The target is a bacterial DUF501 domain-containing protein.

Target sequence: MVSEYEMKILAEQLGRLPREVRAIERYCPLGHPQVIRVYPLIGEKPFPTLFWLTCPSLIQQISRLEYQGVIEIVERLVQVDVSFRARYHKDHRTYITERWAELSEDDRRWVEAKGLRLVFMERGIGGVRDWDTVKCLHMHYAHHQARENVIGRWLDDHYAIVECQAKS

Starting minibinder sequence: DDRFYLLFHLLSFLWYQLEFEDINEEDVSSIESFKKALKYYDNFFFGDSSGSIVDSFSDEEWEKLYKRFKKRYLSDD

Modelled complex:
């Protein structure tokens, strides 16, 4: 359970208090929250994103990579590298399985009764319907830091992404 | 300070609502309708929106955010 103190830090990091936080999955080396797990149903609306980055420095670094065109680079890699694509599809399946298991039994029944099961079972990481596409690097990097993700690992292998540190 | 990076979760949530047909493209077709939609989902998505960063944006910051949202999520090109 996330403490009131930790929720205050998350609110400062995100600019307001997030709903449905289930856990802090990773802290940076300075002890600040870096990745959270969030319940994938907020009110009566699906939110198929399970892991969020909260560290402003990481968010900024990933956003700069997106601005530099790295989404297109990794999407091309998914399309041309059979091994990379297979690992990426496995990441979607693993993510979907965990996301579904996060729902309570009552909420799973509600989702099925509302005809929303396919949203949870077919939307991959970043909400994509086409698992050969990449919409957002932030979601993949958060997944990588909490679990395993081929795109997040690839980013670490190719760029100097640094967790929050006290010095220049 | 460049705080636009901190809103990516909210922009993704707004995009999900377009994809799930809770809203349609007309609901985000102008900066004014985008602003209204974003503020609605900010209040829905976050449990305490008092003093929300979204409420502190200047007109220029709103234009920058809307341009980024259109480029990334509305891809009418």
């Amino acid at each position: 359970m996330v403490s009131e103190y930790e929720m205050k830090i998350l609110a400062e990091q995100l600019g307001r208090l997030p709903r449905e936080v289930r856990a802090i999955e990773r802290y940076c080396p300075l002890g600040h929250p870096q990745v959270i797990r969030v319940y994938p149903l907020i009110g009566e609306k699906p939110f198929p994103t399970l892991f969020w980055l909260t560290c402003p420095s990481l968010i900024q670094q990933i956003s700069r990579l997106e601005y530099q065109g790295v989404i297109e680079i990794v999407e091309r890699l998914v399309q041309v590298d059979v091994s990379f694509r297979a690992r990426y599809h496995k990441d979607h399946r693993t993510y979907i399985t965990e996301r579904w298991a996060e729902l309570s039994e009552d909420d799973r029944r509600w989702v099925e009764a509302k005809g929303l099961r396919l949203v949870f079972m077919e939307r991959g990481i970043g909400g994509v319907r086409d698992w050969d596409t990449v919409k957002c690097l932030h979601m993949h990097y958060a997944h990588h830091q909490a679990r395993e993700n081929v795109i997040g690992r690839w980013l670490d292998d190719h760029y100097a992404i640094v967790e929050c540190q006290a010095k220049s | 300070d460049d705080r636009f990076y901190l809103l990516f979760h909210l922009l993704s949530f707004l995009w999900y609502q377009l994809e799930f047909e809770d809203i349609n493209e007309e609901d985000v077709s102008s900066i004014e309708s985008f602003k209204k939609a974003l503020k609605y989902y900010d209040n829905f998505f976050f449990g305490d929106s008092s003093g929300s960063i979204v409420d502190s944006f200047s007109d220029e910051e709103w234009e920058k955010l809307y341009k980024r949202f259109k480029k990334r999520y509305l891809s009418d090109d």

All structures here are predicted, and every binding outcome is computed from their interfaces rather than measured.

## Candidate 1: Phe20Tyr

Phe20, in binder helix 1, rests against the target's Pro46, Pro48 and Val119. Changing it to tyrosine is predicted to impair binding, and the starting design remains the incumbent. The variant cannot be placed reliably on the target, so its contacts are unknown. The added hydroxyl may be costly to bury among these nonpolar side chains.

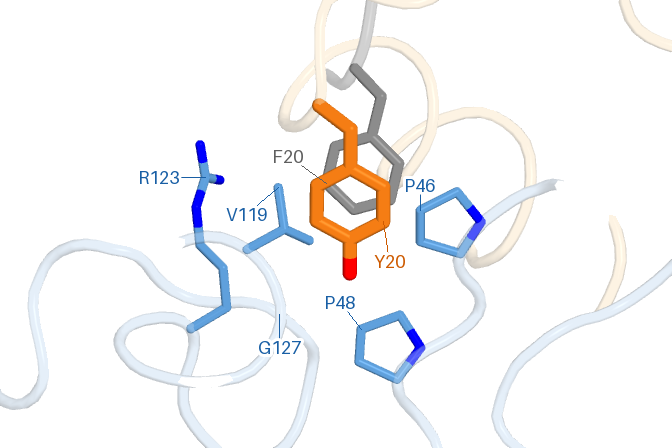
Phe20Tyr near target Pro46, Pro48 and Val119, with the old side chain gray, the new one orange and target residues blue. Only one of the repeated predictions is pictured each time, with dashes for its possible hydrogen bonds; the text counts only contacts that most of the models share.

## Candidate 2: Tyr73His

Tyr73, in binder helix 4, lies against target Lys135. Histidine leaves predicted binding essentially unchanged and is not adopted. It touches the same lysine, which suggests that a smaller polar ring can do the same job.

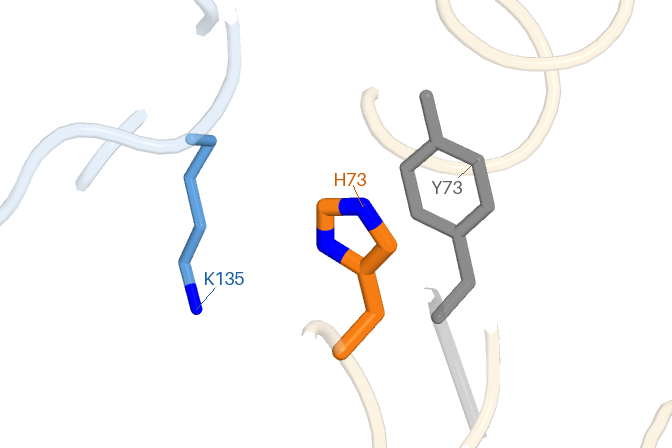
Tyr73His beside target Lys135.

## Candidate 3: Phe8Tyr

Phe8, in binder helix 1, contacts the target's Ile59, His138 and Met139. Tyrosine here is predicted to improve binding, and this candidate becomes the incumbent. Tyr8 keeps Ile59 and His138, exchanges Met139 for Cys136, and hydrogen bonds to the backbone of target Leu53. Elsewhere, binder Arg68 gains a hydrogen bond to target Tyr67. The likely advantage is that the ring stays packed while its hydroxyl finds a polar partner.

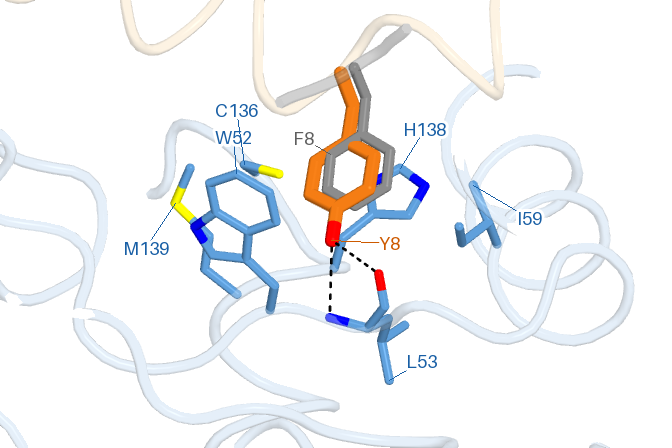
Phe8Tyr among target Trp52, Leu53, Ile59, Cys136, His138 and Met139.

## Candidate 4: Tyr40Glu+Phe45Tyr

Both substitutions fall in binder helix 3. Tyr40 has no consistent target contact, whereas Phe45 meets the target's Ile42, Phe47 and Trp52. The pair is expected to hurt binding severely and is discarded. No dependable model of the complex emerges. A hydroxyl may suit the hydrophobic patch poorly, or glutamate may disturb the binder's own fold, but the two effects cannot be separated.

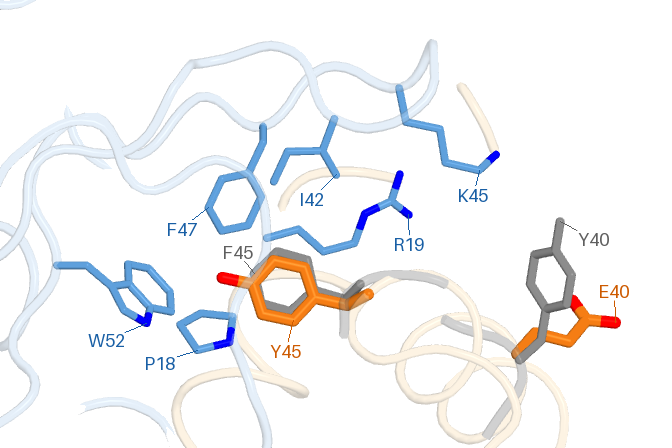
Tyr40Glu+Phe45Tyr with target residues including Ile42, Lys45, Phe47 and Trp52.

## Candidate 5: Phe13His

Phe13, in binder helix 1, sits against target Lys45 and Phe47. The histidine variant is predicted to bind more weakly, so the incumbent stands. His13 retains only Phe47, and nearby binder residues Tyr16 and Gln17 lose hydrogen bonds to the target backbone. A smaller, more polar ring probably covers this surface less well.

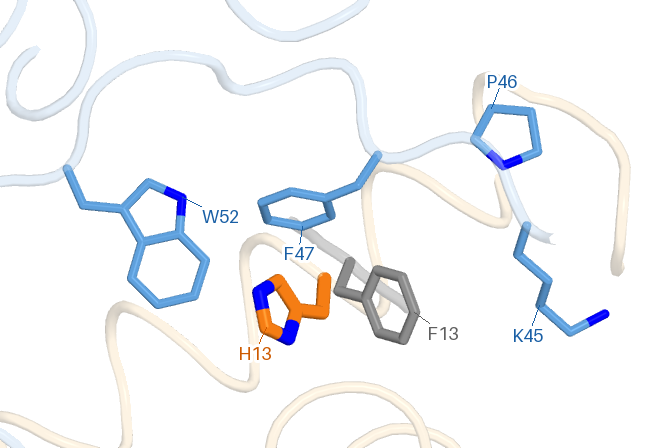
Phe13His near target Lys45, Pro46, Phe47 and Trp52.

## Candidate 6: Phe13Tyr+Trp15Ile

In binder helix 1, Phe13 touches target Lys45 and Phe47, and Trp15 touches target Gly127 and Lys135. The double variant is expected to be a weaker binder and is set aside. Tyr13 holds only Phe47, and Ile15 makes no lasting contact. Binder Tyr8 and Tyr16 lose their hydrogen bonds to target Leu53 and Thr49, although binder His9 and Glu19 gain contacts. Losing the broad indole surface is a plausible cost, but either substitution could be responsible.

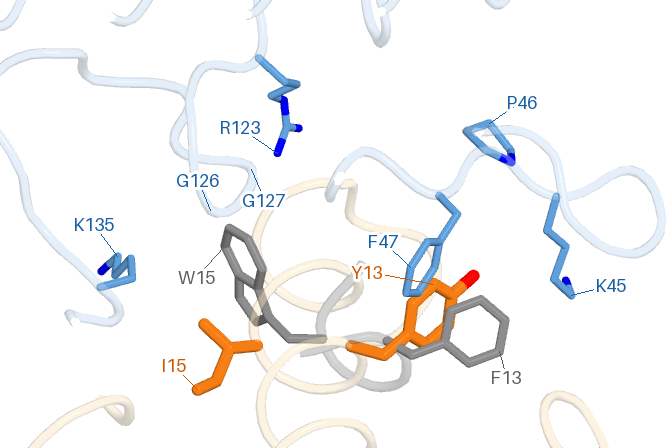
Phe13Tyr+Trp15Ile with target residues including Lys45, Phe47, Gly127 and Lys135.

## Candidate 7: Phe4Ala

Phe4, early in binder helix 1, has no persistent contact with the target. Trimming it to alanine is expected to help binding, and Ala4 joins Tyr8 in the incumbent. Alanine does not engage the target either. Binder Arg72 gains a salt bridge to target Glu72, while binder Gln17, Asp22 and Ser52 lose interactions. The contacts offer no clear explanation, though removing a bulky ring may let the helices settle differently.

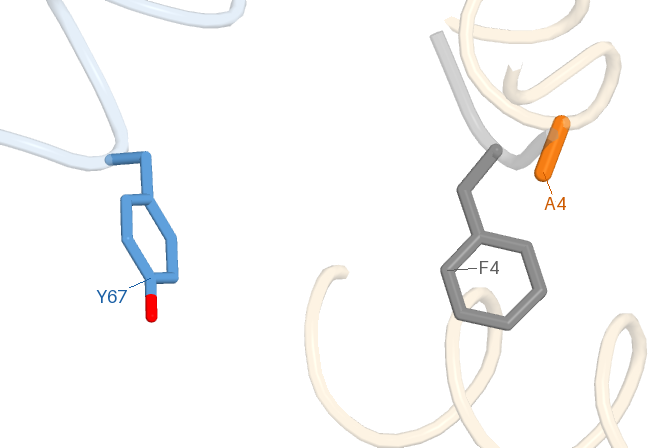
Phe4Ala with target Tyr67.

## Candidate 8: Tyr5Asp+His9Tyr

In binder helix 1, Tyr5 leans on target Ile59 and Gln60, and His9 on target Trp52. With both replaced, the design is predicted to bind more tightly and becomes the incumbent. Asp5 touches target Ser63 and hydrogen bonds to Tyr67. Tyr9 keeps Trp52 and reaches target Leu14, touching it and hydrogen bonding to its backbone.

Farther away, binder Asn43 and Arg68 gain hydrogen bonds to target Arg16 and Ser63, respectively, and binder Lys64 meets Tyr67. Both new side chains find polar partners, which may explain the gain, but neither can be credited alone.

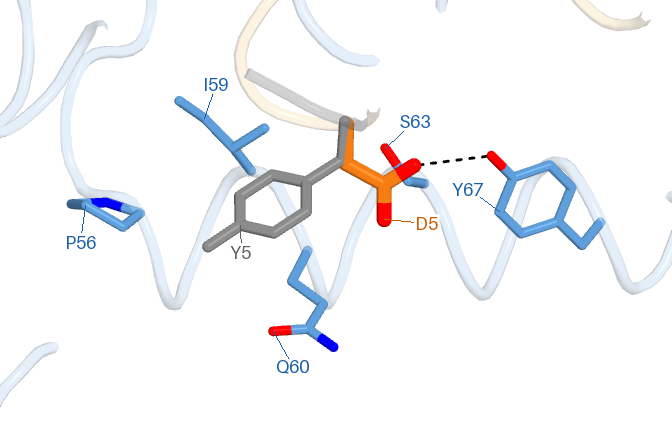
Tyr5Asp near target Pro56, Ile59, Gln60, Ser63 and Tyr67.

## Candidate 9: Tyr16Glu

Tyr16, in binder helix 1, contacts target Phe47, Pro48 and Gly127 and hydrogen bonds to Thr49. Glutamate is predicted to impair binding greatly and is not kept. Glu16 preserves the Thr49 bond and the Pro48 contact, but trades Phe47 and Gly127 for Gly126 and Met139. Binder helix 4 also loses interactions. The hydrogen bond alone thus appears insufficient, and this largely nonpolar site probably prefers a ring to a charge.

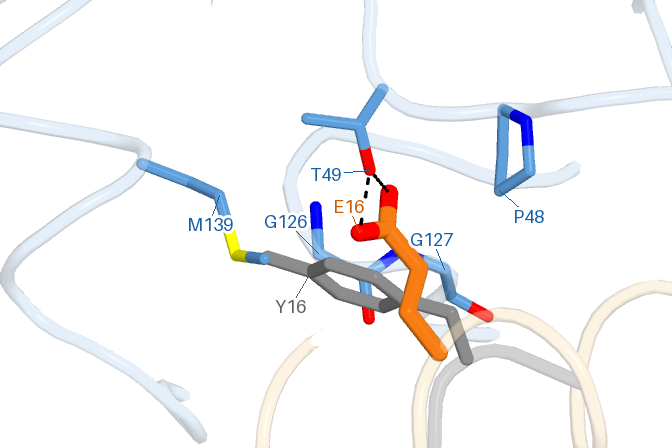
Tyr16Glu near target Pro48, Thr49, Gly126, Gly127 and Met139, with the earlier binder superimposed on the new pose.

## Candidate 10: Phe13His

This substitution recurs in the updated incumbent, where binder Phe13 still contacts target Lys45 and Phe47. It is again expected to hurt binding, and phenylalanine stays. His13 loses Lys45, and binder Tyr16 loses Phe47. Every replacement tried at position 13 gives up the lysine contact, suggesting that a plain phenyl ring best spans the two target residues.

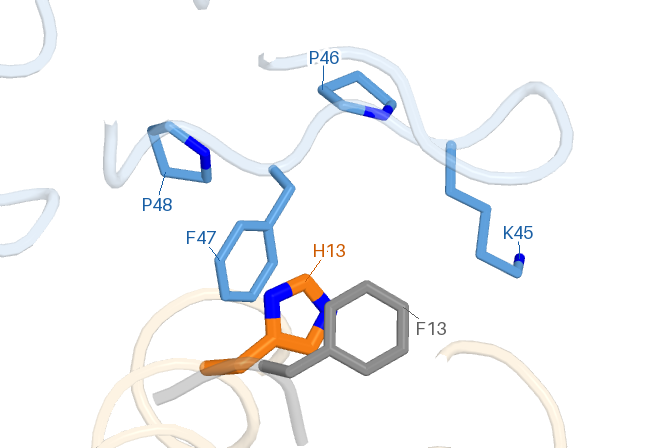
Phe13His beside target Lys45, Pro46, Phe47 and Pro48.

## Candidate 11: Asp27Glu

Asp27, in binder helix 2, makes no regular contact with the target. The glutamate variant is expected to be a much weaker binder and is dropped. Glu27 also stays off the interface, yet binder Tyr9 and Arg68 lose their hydrogen bonds to target Leu14 and Ser63, and binder Ile53 leaves target Gly15. Local contacts do not explain why one extra methylene has so large an effect.

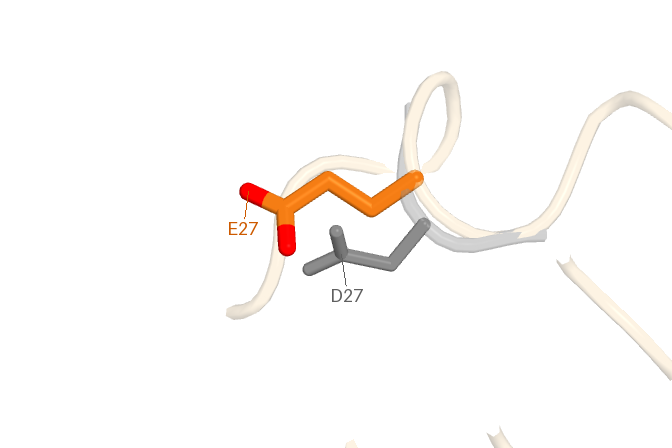
Asp27Glu, with the earlier binder superimposed on the new pose and no target residue near enough to show.

## Candidate 12: Asp5Lys

Binder Asp5, in helix 1, touches target Ser63 and hydrogen bonds to Tyr67. With lysine, the design is predicted to bind far more weakly, so aspartate is retained. Lys5 only grazes target Ile59 and Ser63, and the Tyr67 bond disappears. Binder Asn43, Ile53 and Lys64 also lose contacts. A long cationic side chain cannot replace aspartate as a hydrogen bond acceptor, and it may repel binder Lys64 and Arg68, which share this patch.

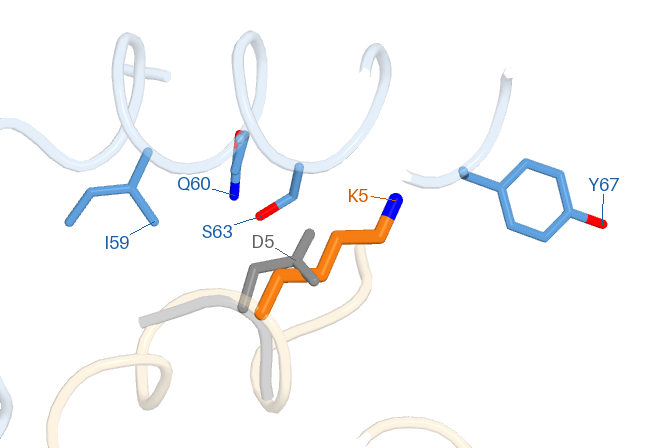
Asp5Lys near target Ile59, Gln60, Ser63 and Tyr67.

## Candidate 13: Gln17Ile

Gln17, in binder helix 1, lightly brushes target Lys45 and Pro46. Isoleucine is predicted to impair binding sharply, and the incumbent is unchanged. The variant's placement is too uncertain to assign contacts. Glutamine hydrogen bonds to the Pro46 backbone in some other models, so a flexible polar side chain may suit this spot better than a branched hydrophobic one.

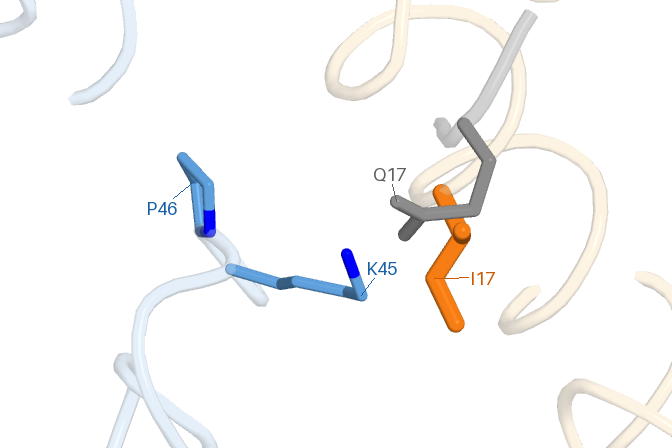
Gln17Ile beside target Lys45 and Pro46, with the variant superimposed on the earlier design's pose.

## Candidate 14: Asp48Leu

Asp48, in the binder loop after helix 3, makes only glancing contact with target Arg16 and Leu17. Leucine is expected to hurt binding substantially and is not carried forward. Leu48 has no stable target partner. Binder Tyr9 loses target Trp52 and binder Tyr16 loses target Thr49 and Gly127, although binder Phe13 and Glu21 gain contacts. Aspartate may support the loop's shape or provide a favorable charge near Arg16.

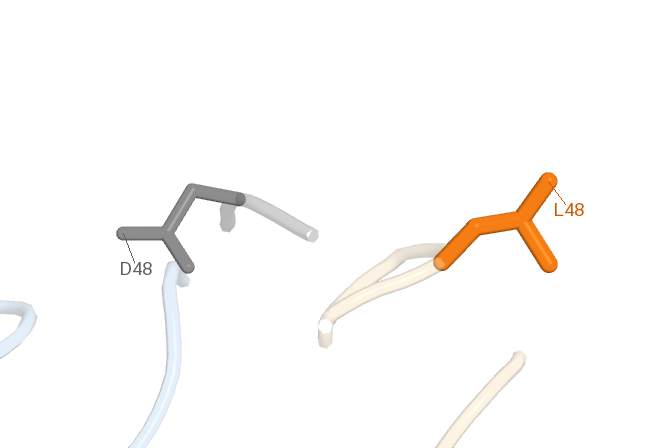
Asp48Leu, with the earlier binder overlaid on the new pose and no target residue within drawing range.

## Candidate 15: Lys64Ile

Lys64, in binder helix 4, lies along target Tyr67. The isoleucine variant is predicted to bind much more weakly, and lysine stays. Ile64 no longer engages the target, and binder Asn43, Ile53 and Arg68 lose interactions too. Lysine's long chain and terminal charge can both suit an aromatic ring, whereas isoleucine is probably too short to reach it.

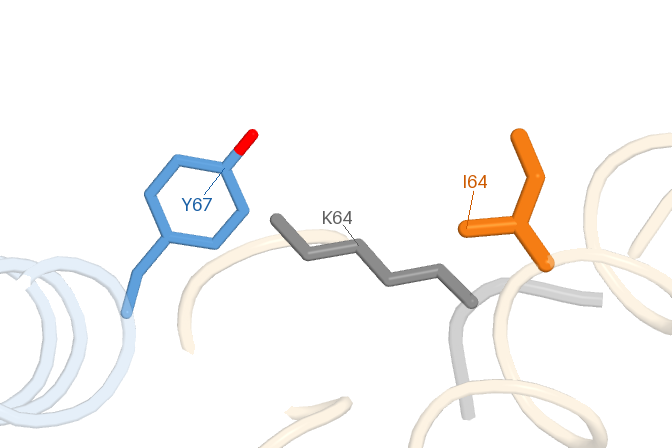
Lys64Ile with target Tyr67.

## Candidate 16: Tyr73Phe

Binder Tyr73, in helix 4, still rests on target Lys135. Removing its hydroxyl is expected to give a far weaker binder, and the substitution is rejected. Phe73 scarcely reaches Lys135, and the backbone hydrogen bond between binder Arg72 and that lysine is lost. Histidine is tolerated here, albeit in the starting design, so a polar group on the ring may be what matters.

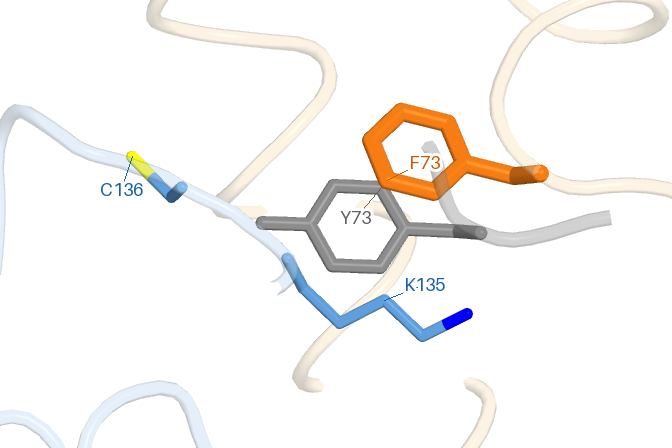
Tyr73Phe beside target Lys135 and Cys136.

## Final design and target preferences

The best design overall is candidate 8, which carries Phe4Ala+Tyr5Asp+Phe8Tyr+His9Tyr. It is predicted to bind much more tightly than the starting design, and its interface is modelled with confidence.

Final sequence: DDRADLLYYLLSFLWYQLEFEDINEEDVSSIESFKKALKYYDNFFFGDSSGSIVDSFSDEEWEKLYKRFKKRYLSDD

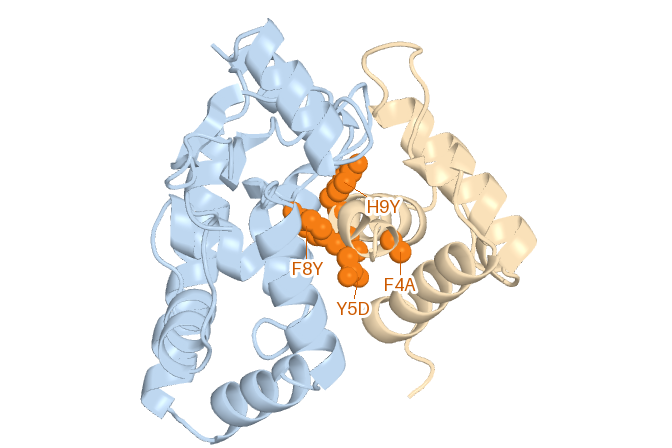
The final complex, with the target pale blue, the binder pale orange and side chains that differ from the start as orange spheres.

The predictions favor an aromatic face on binder helix 1, with hydroxyls where the target offers a partner. Tyrosines at positions 8, 9 and 16 combine packing with hydrogen bonds to target Leu53, Leu14 and Thr49, respectively. Phenylalanine is preferred at positions 13 and 20, against the target's Lys45 to Pro48 loop. Binder Trp15 and Phe45 add further packing, although they, like Tyr9, are tested only in paired substitutions.

Around this core, the models favor a small residue at binder position 4, aspartate at 5 and lysine at 64 facing target Tyr67, and a polar ring at 73 against target Lys135. Binder Glu19, Asp22, Asp42 and Arg72 form salt bridges with target Arg123 and Arg129, Lys45, Arg16 and Glu72, respectively, but their importance is untested.

The predictions argue against a negative charge in place of binder Tyr16, a positive charge at position 5, more polar rings at 13 or 20, and branched hydrophobic residues at 17, 48 or 64. They also favor keeping Asp27, where even a conservative substitution away from the interface carries a large predicted cost.